# Side-chain substitutions in a minibinder against a RelE/ParE family toxin

The target was a type II toxin-antitoxin system RelE/ParE family toxin from the Parcubacteria group, possibly a single domain of it: MLWDYRLARRVFRNLKKFPKKEQERVFDVLEKMKEDPFLGDIVKIGGEDNVWRKRVGSYRIKYRLWADEKIIDIYDVERRTNSTY

The starting binder was a 66-residue minibinder: QEEERRQERAVFLLALELGDGDYENKEEFKRAFIRIYKKNAKKWSEKTKRLFFRFYLYILEEFEEQ

Backbone model:
Amino acid sequence: MLWDYRLARRVFRNLKKFPKKEQERVFDVLEKMKEDPFLGDIVKIGGEDNVWRKRVGSYRIKYRLWADEKIIDIYDVERRTNSTY
Amino acid sequence: QEEERRQERAVFLLALELGDGDYENKEEFKRAFIRIYKKNAKKWSEKTKRLFFRFYLYILEEFEEQ
Repeated sequence: MLWDYRLARRVFRNLKKFPKKEQERVFDVLEKMKEDPFLGDIVKIGGEDNVWRKRVGSYRIKYRLWADEKIIDIYDVERRTNSTY
Repeated sequence: QEEERRQERAVFLLALELGDGDYENKEEFKRAFIRIYKKNAKKWSEKTKRLFFRFYLYILEEFEEQ
């Protein structure tokens, strides 16, 4: 079962700020998501219809799934700079 | 296979550079994309060419949402 991802422009801008090695790692993760967007360290975001967050090392990928179309709508990628607890 | 994946990663990084640029209009973006495509496409596999074009369309679509 193969999905296809789309990237919001904000994702391009945010990723550009990461070191190139991390940019490549994100690409590898996106390509694996085409096979199964539910693998790995994921949580469903409450209050939203079929919206998820995937944790990859120090960054988070936020995406919406359109199951009928088999589309992964990647709308944000952010680096976690969390100093809490 | 590993060489093709390396090309795909490089294409992704190129797409990030293009998407982060400051363009006055859609036409300036198109010209930048075409320049990069013409410069590099001969050494890319067909799969890599399609990937680069897909990223181009994602960015272009946002310009057309004006």

The site comprised a target strand spanning Asp4 to Leu7 and a helical surface running from Arg9 to Lys34. There, hydrophobic Leu7, Phe12, Leu15, Phe27 and Leu30 lay among charged residues such as Arg9, Lys16, Lys20, Asp28 and Glu31. The binder faced this surface with its first and third helices.

All structures and binding effects described here were computed, and none was measured. Each design carried one substitution in the running best, which was initially the starting binder.

## 1. Phenylalanine 12 to tyrosine

Predicted binding deteriorated sharply after the substitution of phenylalanine 12 to tyrosine. In the binder's first helix, the original ring had rested against target Leu7, Leu15, Phe27 and Leu30, whereas the variant could not be placed reliably on the target. A hydroxyl group was probably costly to bury in such nonpolar surroundings.

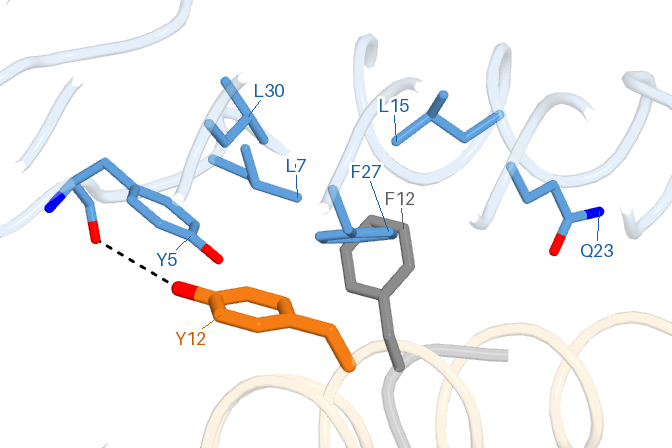
Phenylalanine 12 to tyrosine, with the old side chain in gray, the new one in orange, and target Tyr5, Leu7, Leu15, Gln23, Phe27 and Leu30 in blue. Throughout, dashed lines are the polar contacts of just the one model drawn; the description keeps to bonds found in a majority of the models.

## 2. Phenylalanine 63 to valine

Changing phenylalanine 63 to valine rendered the binder more potent in its predicted binding. In the loop after the third helix, phenylalanine had leaned on target Arg9, which valine only grazed. Elsewhere, binder Ala15, Leu16 and Ile59 gained contacts with target Phe12, Lys16 and Arg9, respectively, suggesting that the smaller residue let both helices settle closer. This design became the running best.

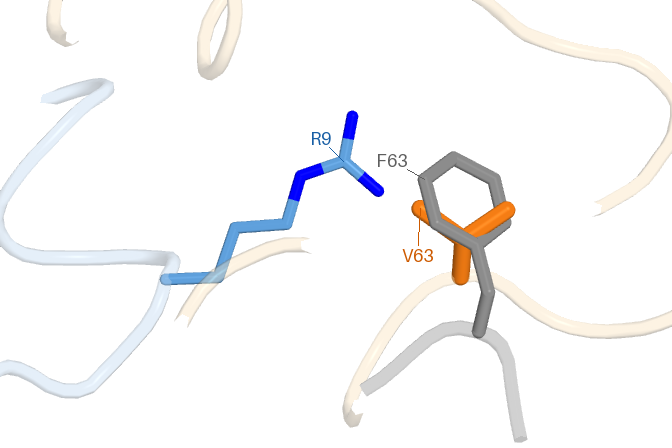
Phenylalanine 63 to valine, beside target Arg9.

## 3. Alanine 15 to leucine

After the substitution of alanine 15 to leucine, the binder was predicted to hold the target far more loosely than the running best did. The first-helix alanine had fitted against target Phe12, but leucine scarcely met that ring, and binder Tyr58 lost it too. Binder Leu16 and Ile59 also lost their newly gained contacts, as though the added bulk had wedged the surfaces apart.

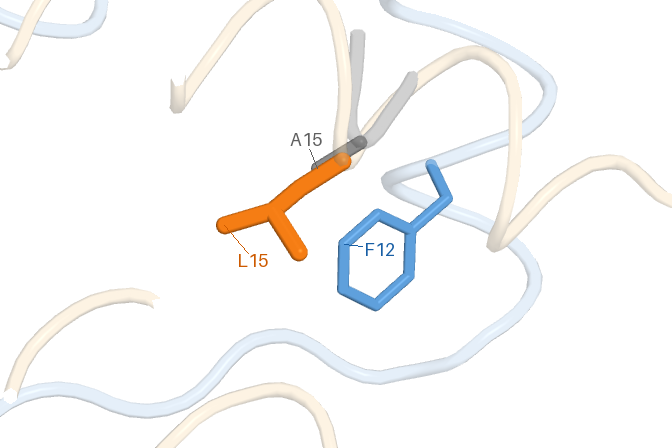
Alanine 15 to leucine, beside target Phe12.

## 4. Leucine 16 to phenylalanine

Modelled binding deteriorated greatly on changing leucine 16 to phenylalanine. Either residue reached target Phe12, Leu15, Lys16 and Gln23 from the first helix, but other contacts shifted. Binder Asp20 gained a salt bridge to target Lys16, while binder Arg5 and Leu13 parted from target Glu31 and Glu24, respectively. The rigid ring may have fitted only by displacing its helix.

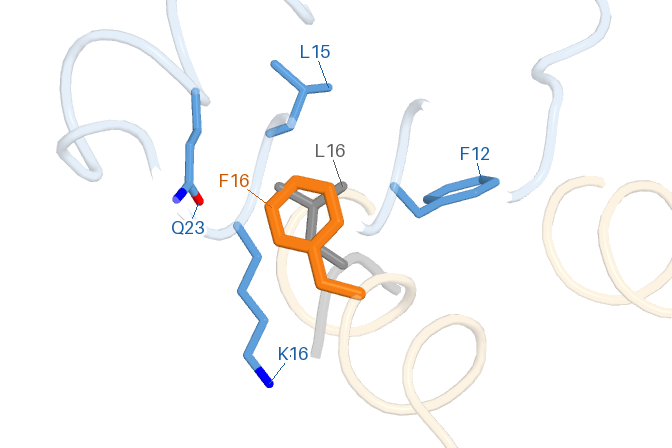
Leucine 16 to phenylalanine, among target Phe12, Leu15, Lys16 and Gln23.

## 5. Arginine 5 to asparagine

The substitution of arginine 5 to asparagine left the binder less potent in its computed binding. Early in the first helix, arginine had formed a salt bridge with target Asp28 and lain against Glu31. Asparagine kept no stable contact, presumably lacking both the reach and the charge for this acidic patch.

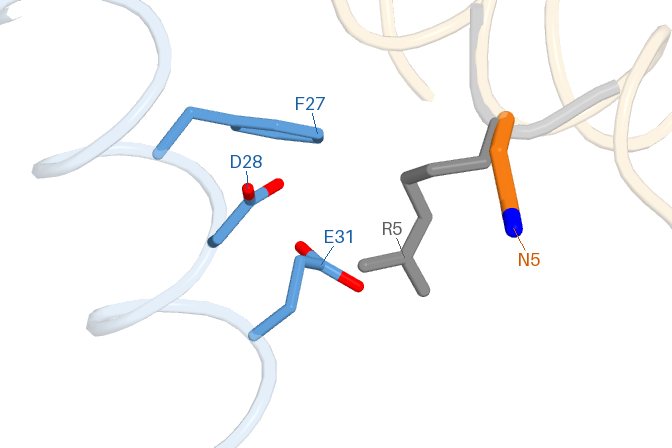
Arginine 5 to asparagine, with target Phe27, Asp28 and Glu31.

## 6. Phenylalanine 55 to alanine

With phenylalanine 55 changed to alanine, the predicted hold on the target was much looser than that of the running best. From the third helix, the ring had spanned target Tyr5, Leu7, Phe12 and Phe27, of which alanine retained only Phe12. The truncation probably left a gap in the hydrophobic center of the interface.

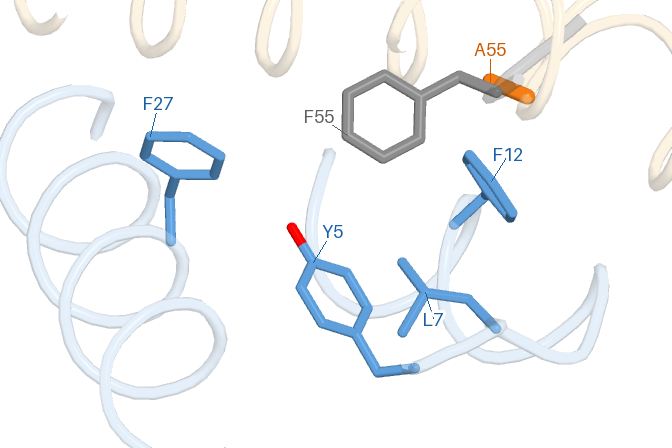
Phenylalanine 55 to alanine, among target Tyr5, Leu7, Phe12 and Phe27.

## 7. Aspartate 22 to glutamate

Computed binding remained comparable after the substitution of aspartate 22 to glutamate. Neither residue engaged the target steadily from this binder loop, so a longer side chain of the same charge apparently had little to disturb. The substitution was not carried forward.

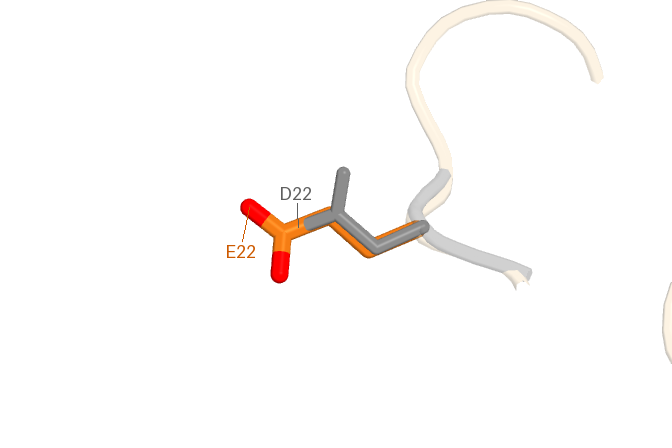
Aspartate 22 to glutamate, with no target residue near enough to be drawn.

## 8. Leucine 16 to aspartate

Changing leucine 16 to aspartate was predicted to render the binder far less potent at binding the target. Leucine had covered target Phe12 and Leu15 along with Lys16 and Gln23, and the variant yielded no dependable bound arrangement. The likely cause was the cost of stripping water from a carboxylate beside hydrophobic residues.

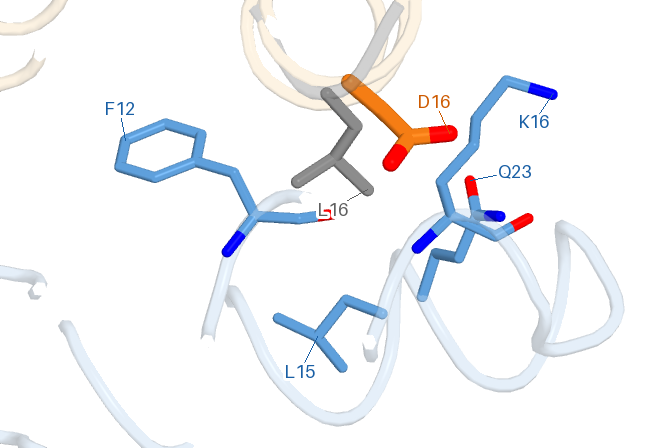
Leucine 16 to aspartate, overlaid on the earlier design's pose, with target Phe12, Leu15, Lys16 and Gln23.

## 9. Isoleucine 59 to asparagine

After the substitution of isoleucine 59 to asparagine, the modelled binder gripped the target far more loosely than the running best did. This third-helix isoleucine had touched target Arg9 and Phe12. Asparagine kept only the latter, which binder Ala15 no longer reached. A polar amide seemed a poor partner for an aromatic ring and the aliphatic stem of an arginine.

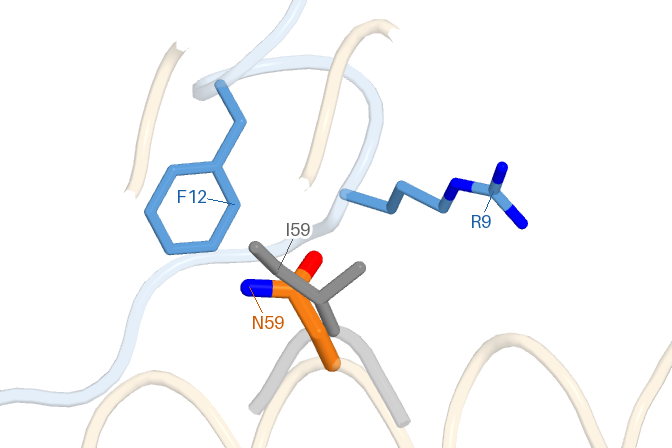
Isoleucine 59 to asparagine, beside target Arg9 and Phe12.

## 10. Valine 63 to alanine

Predicted binding deteriorated markedly on changing valine 63 to alanine. The glancing contact with target Arg9 disappeared, as did the contacts that binder Ala15, Leu16 and Ile59 had gained when valine was introduced. Since valine also outperformed phenylalanine, an intermediate size appeared to suit this position, although its faint direct contact hardly explained so large a loss.

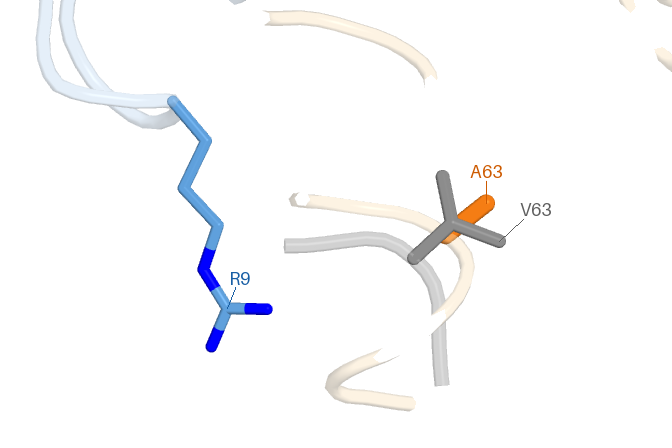
Valine 63 to alanine, with target Arg9.

## 11. Leucine 16 to isoleucine

The substitution of leucine 16 to isoleucine made the binder far more potent in its predicted binding. Isoleucine kept the same target partners, Phe12, Leu15, Lys16 and Gln23. Along the helix, however, binder Arg5 gained target Phe27, and binder Phe12 and Leu13 both gained target Gln23. Branching nearer the backbone may have seated the helix better without changing volume or polarity. This design, which retained Val63, became the running best.

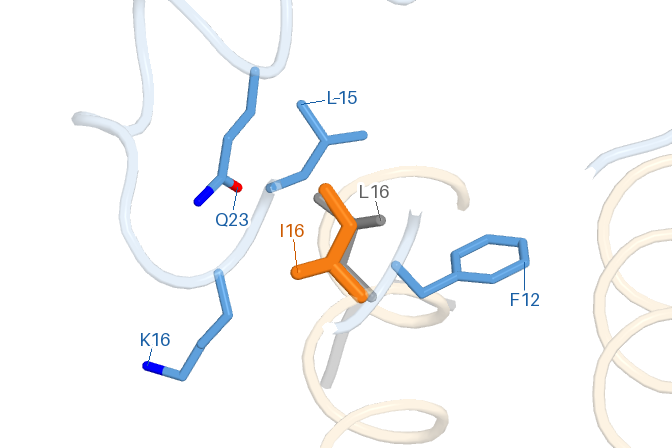
Leucine 16 to isoleucine, among target Phe12, Leu15, Lys16 and Gln23.

## 12. Glutamate 8 to lysine

With glutamate 8 changed to lysine, the binder was expected to hold the target more loosely than the running best did. Both residues lay against target Phe27, but binder Arg5, one turn away in the first helix, lost target Phe27 and Glu31. The new positive charge may have repelled that arginine out of position.

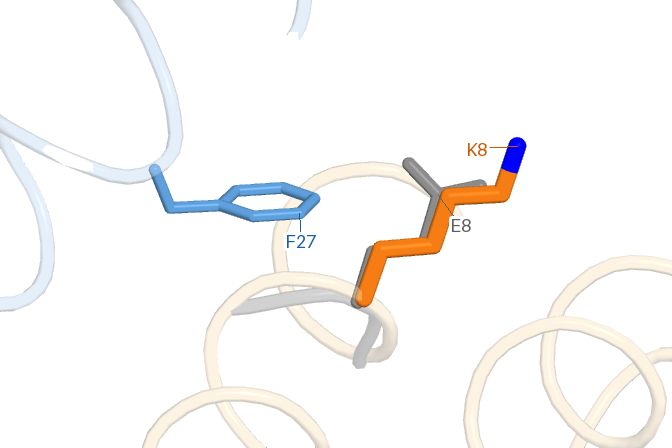
Glutamate 8 to lysine, beside target Phe27.

## 13. Phenylalanine 12 to tyrosine, alongside Ile16 and Val63

Modelled binding deteriorated severely when phenylalanine 12 was changed to tyrosine in this background. Phenylalanine had contacted target Leu15, Gln23, Phe27 and Leu30, whereas tyrosine retained only Phe27. Binder Arg5 and Glu8 lost that same ring, and new contacts from binder Ile16 and Asp20 did not compensate. As in the first design, the hydroxyl appeared ill suited to the hydrophobic patch.

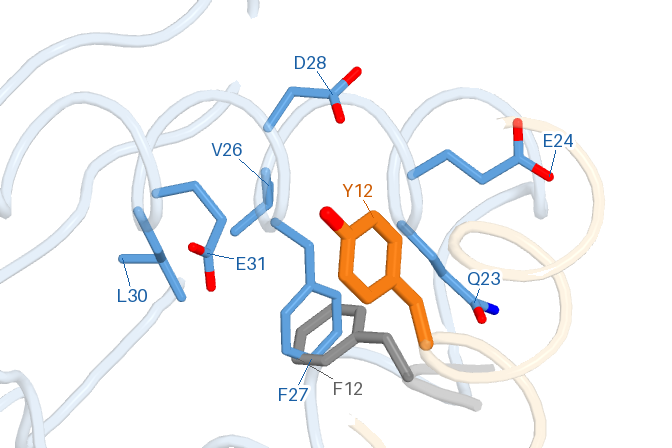
Phenylalanine 12 to tyrosine, with target Gln23, Glu24, Val26, Phe27, Asp28, Leu30 and Glu31.

## 14. Alanine 15 to valine

Changing alanine 15 to valine rendered the binder less potent in its computed binding. Valine still met target Phe12, and binder Asp20 gained a salt bridge to target Lys16, so the contacts did not explain the decline. Together with the leucine result, it suggested little room beyond a methyl group.

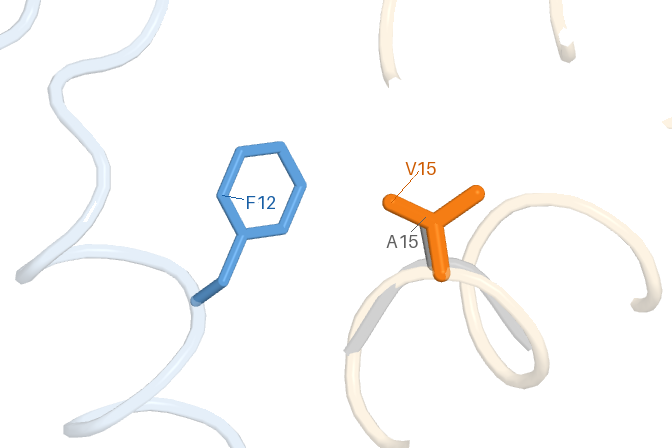
Alanine 15 to valine, beside target Phe12.

## 15. Arginine 54 to lysine

After the substitution of arginine 54 to lysine, the binder was predicted to hold the target about as tightly as the running best did. The third-helix arginine had sat near the like charge of target Lys34, while lysine formed a salt bridge with target Asp4. That pairing brought no evident benefit, perhaps because water screened it, and arginine was retained.

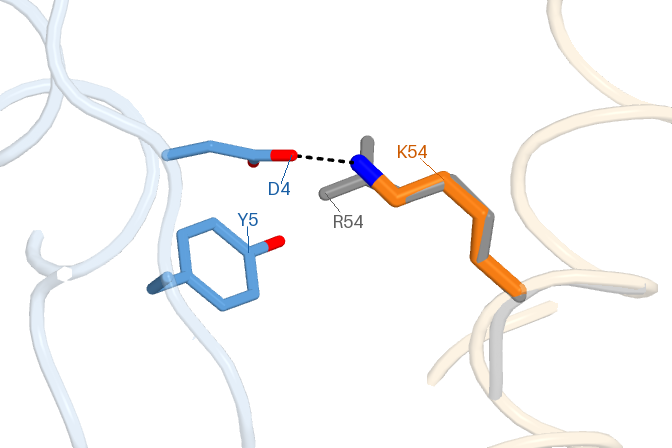
Arginine 54 to lysine, with target Asp4 and Tyr5.

## 16. Glutamate 62 to aspartate

Predicted binding deteriorated after the substitution of glutamate 62 to aspartate. From the third helix, glutamate had touched target Arg9 and formed a hydrogen bond to its backbone. Aspartate kept the contact but lost the bond, probably being too short, and binder Phe55 parted from target Phe27.

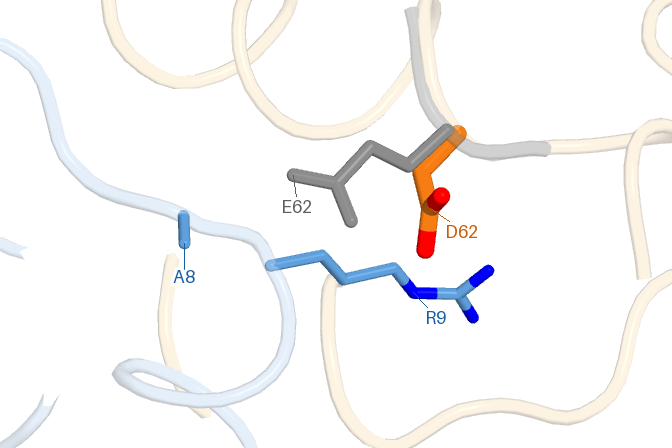
Glutamate 62 to aspartate, with target Ala8 and Arg9.

## What the predictions favored

The best design overall was design 11, which combined phenylalanine 63 to valine with leucine 16 to isoleucine. Its interface was modelled with confidence, and its predicted binding was far better than that of the starting binder.

Its sequence was: QEEERRQERAVFLLAIELGDGDYENKEEFKRAFIRIYKKNAKKWSEKTKRLFFRFYLYILEEVEEQ

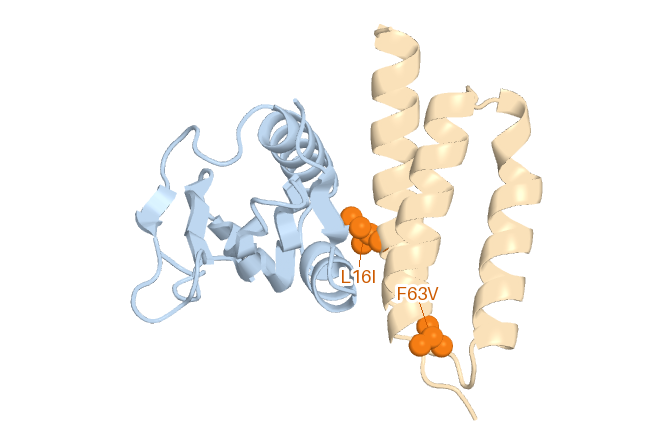
The final complex, with the target in pale blue, the binder in pale orange, and side chains that differ from the start as orange spheres.

The predictions favored a closely fitted hydrophobic center. On the binder, this meant phenylalanine at 12 against target Leu15, Phe27 and Leu30, phenylalanine at 55 bridging the target's strand and helices, and isoleucine at 16 and 59 around target Phe12. Size and shape mattered too, with alanine preferred at binder position 15 and valine at 63.

At the rim, the predictions favored long charged side chains on the binder: Arg5 toward the target's acidic patch, Glu8 beside that arginine, and Glu62 reaching the backbone of target Arg9. Binder positions 22 and 54 tolerated substitutions that preserved charge. The changes to avoid, by predicted binding, were added polarity at 12, 16 or 59, extra bulk at 15, phenylalanine at 16 or 63, lysine at 8, and side chains shorter than those retained at 5, 55, 62 or 63.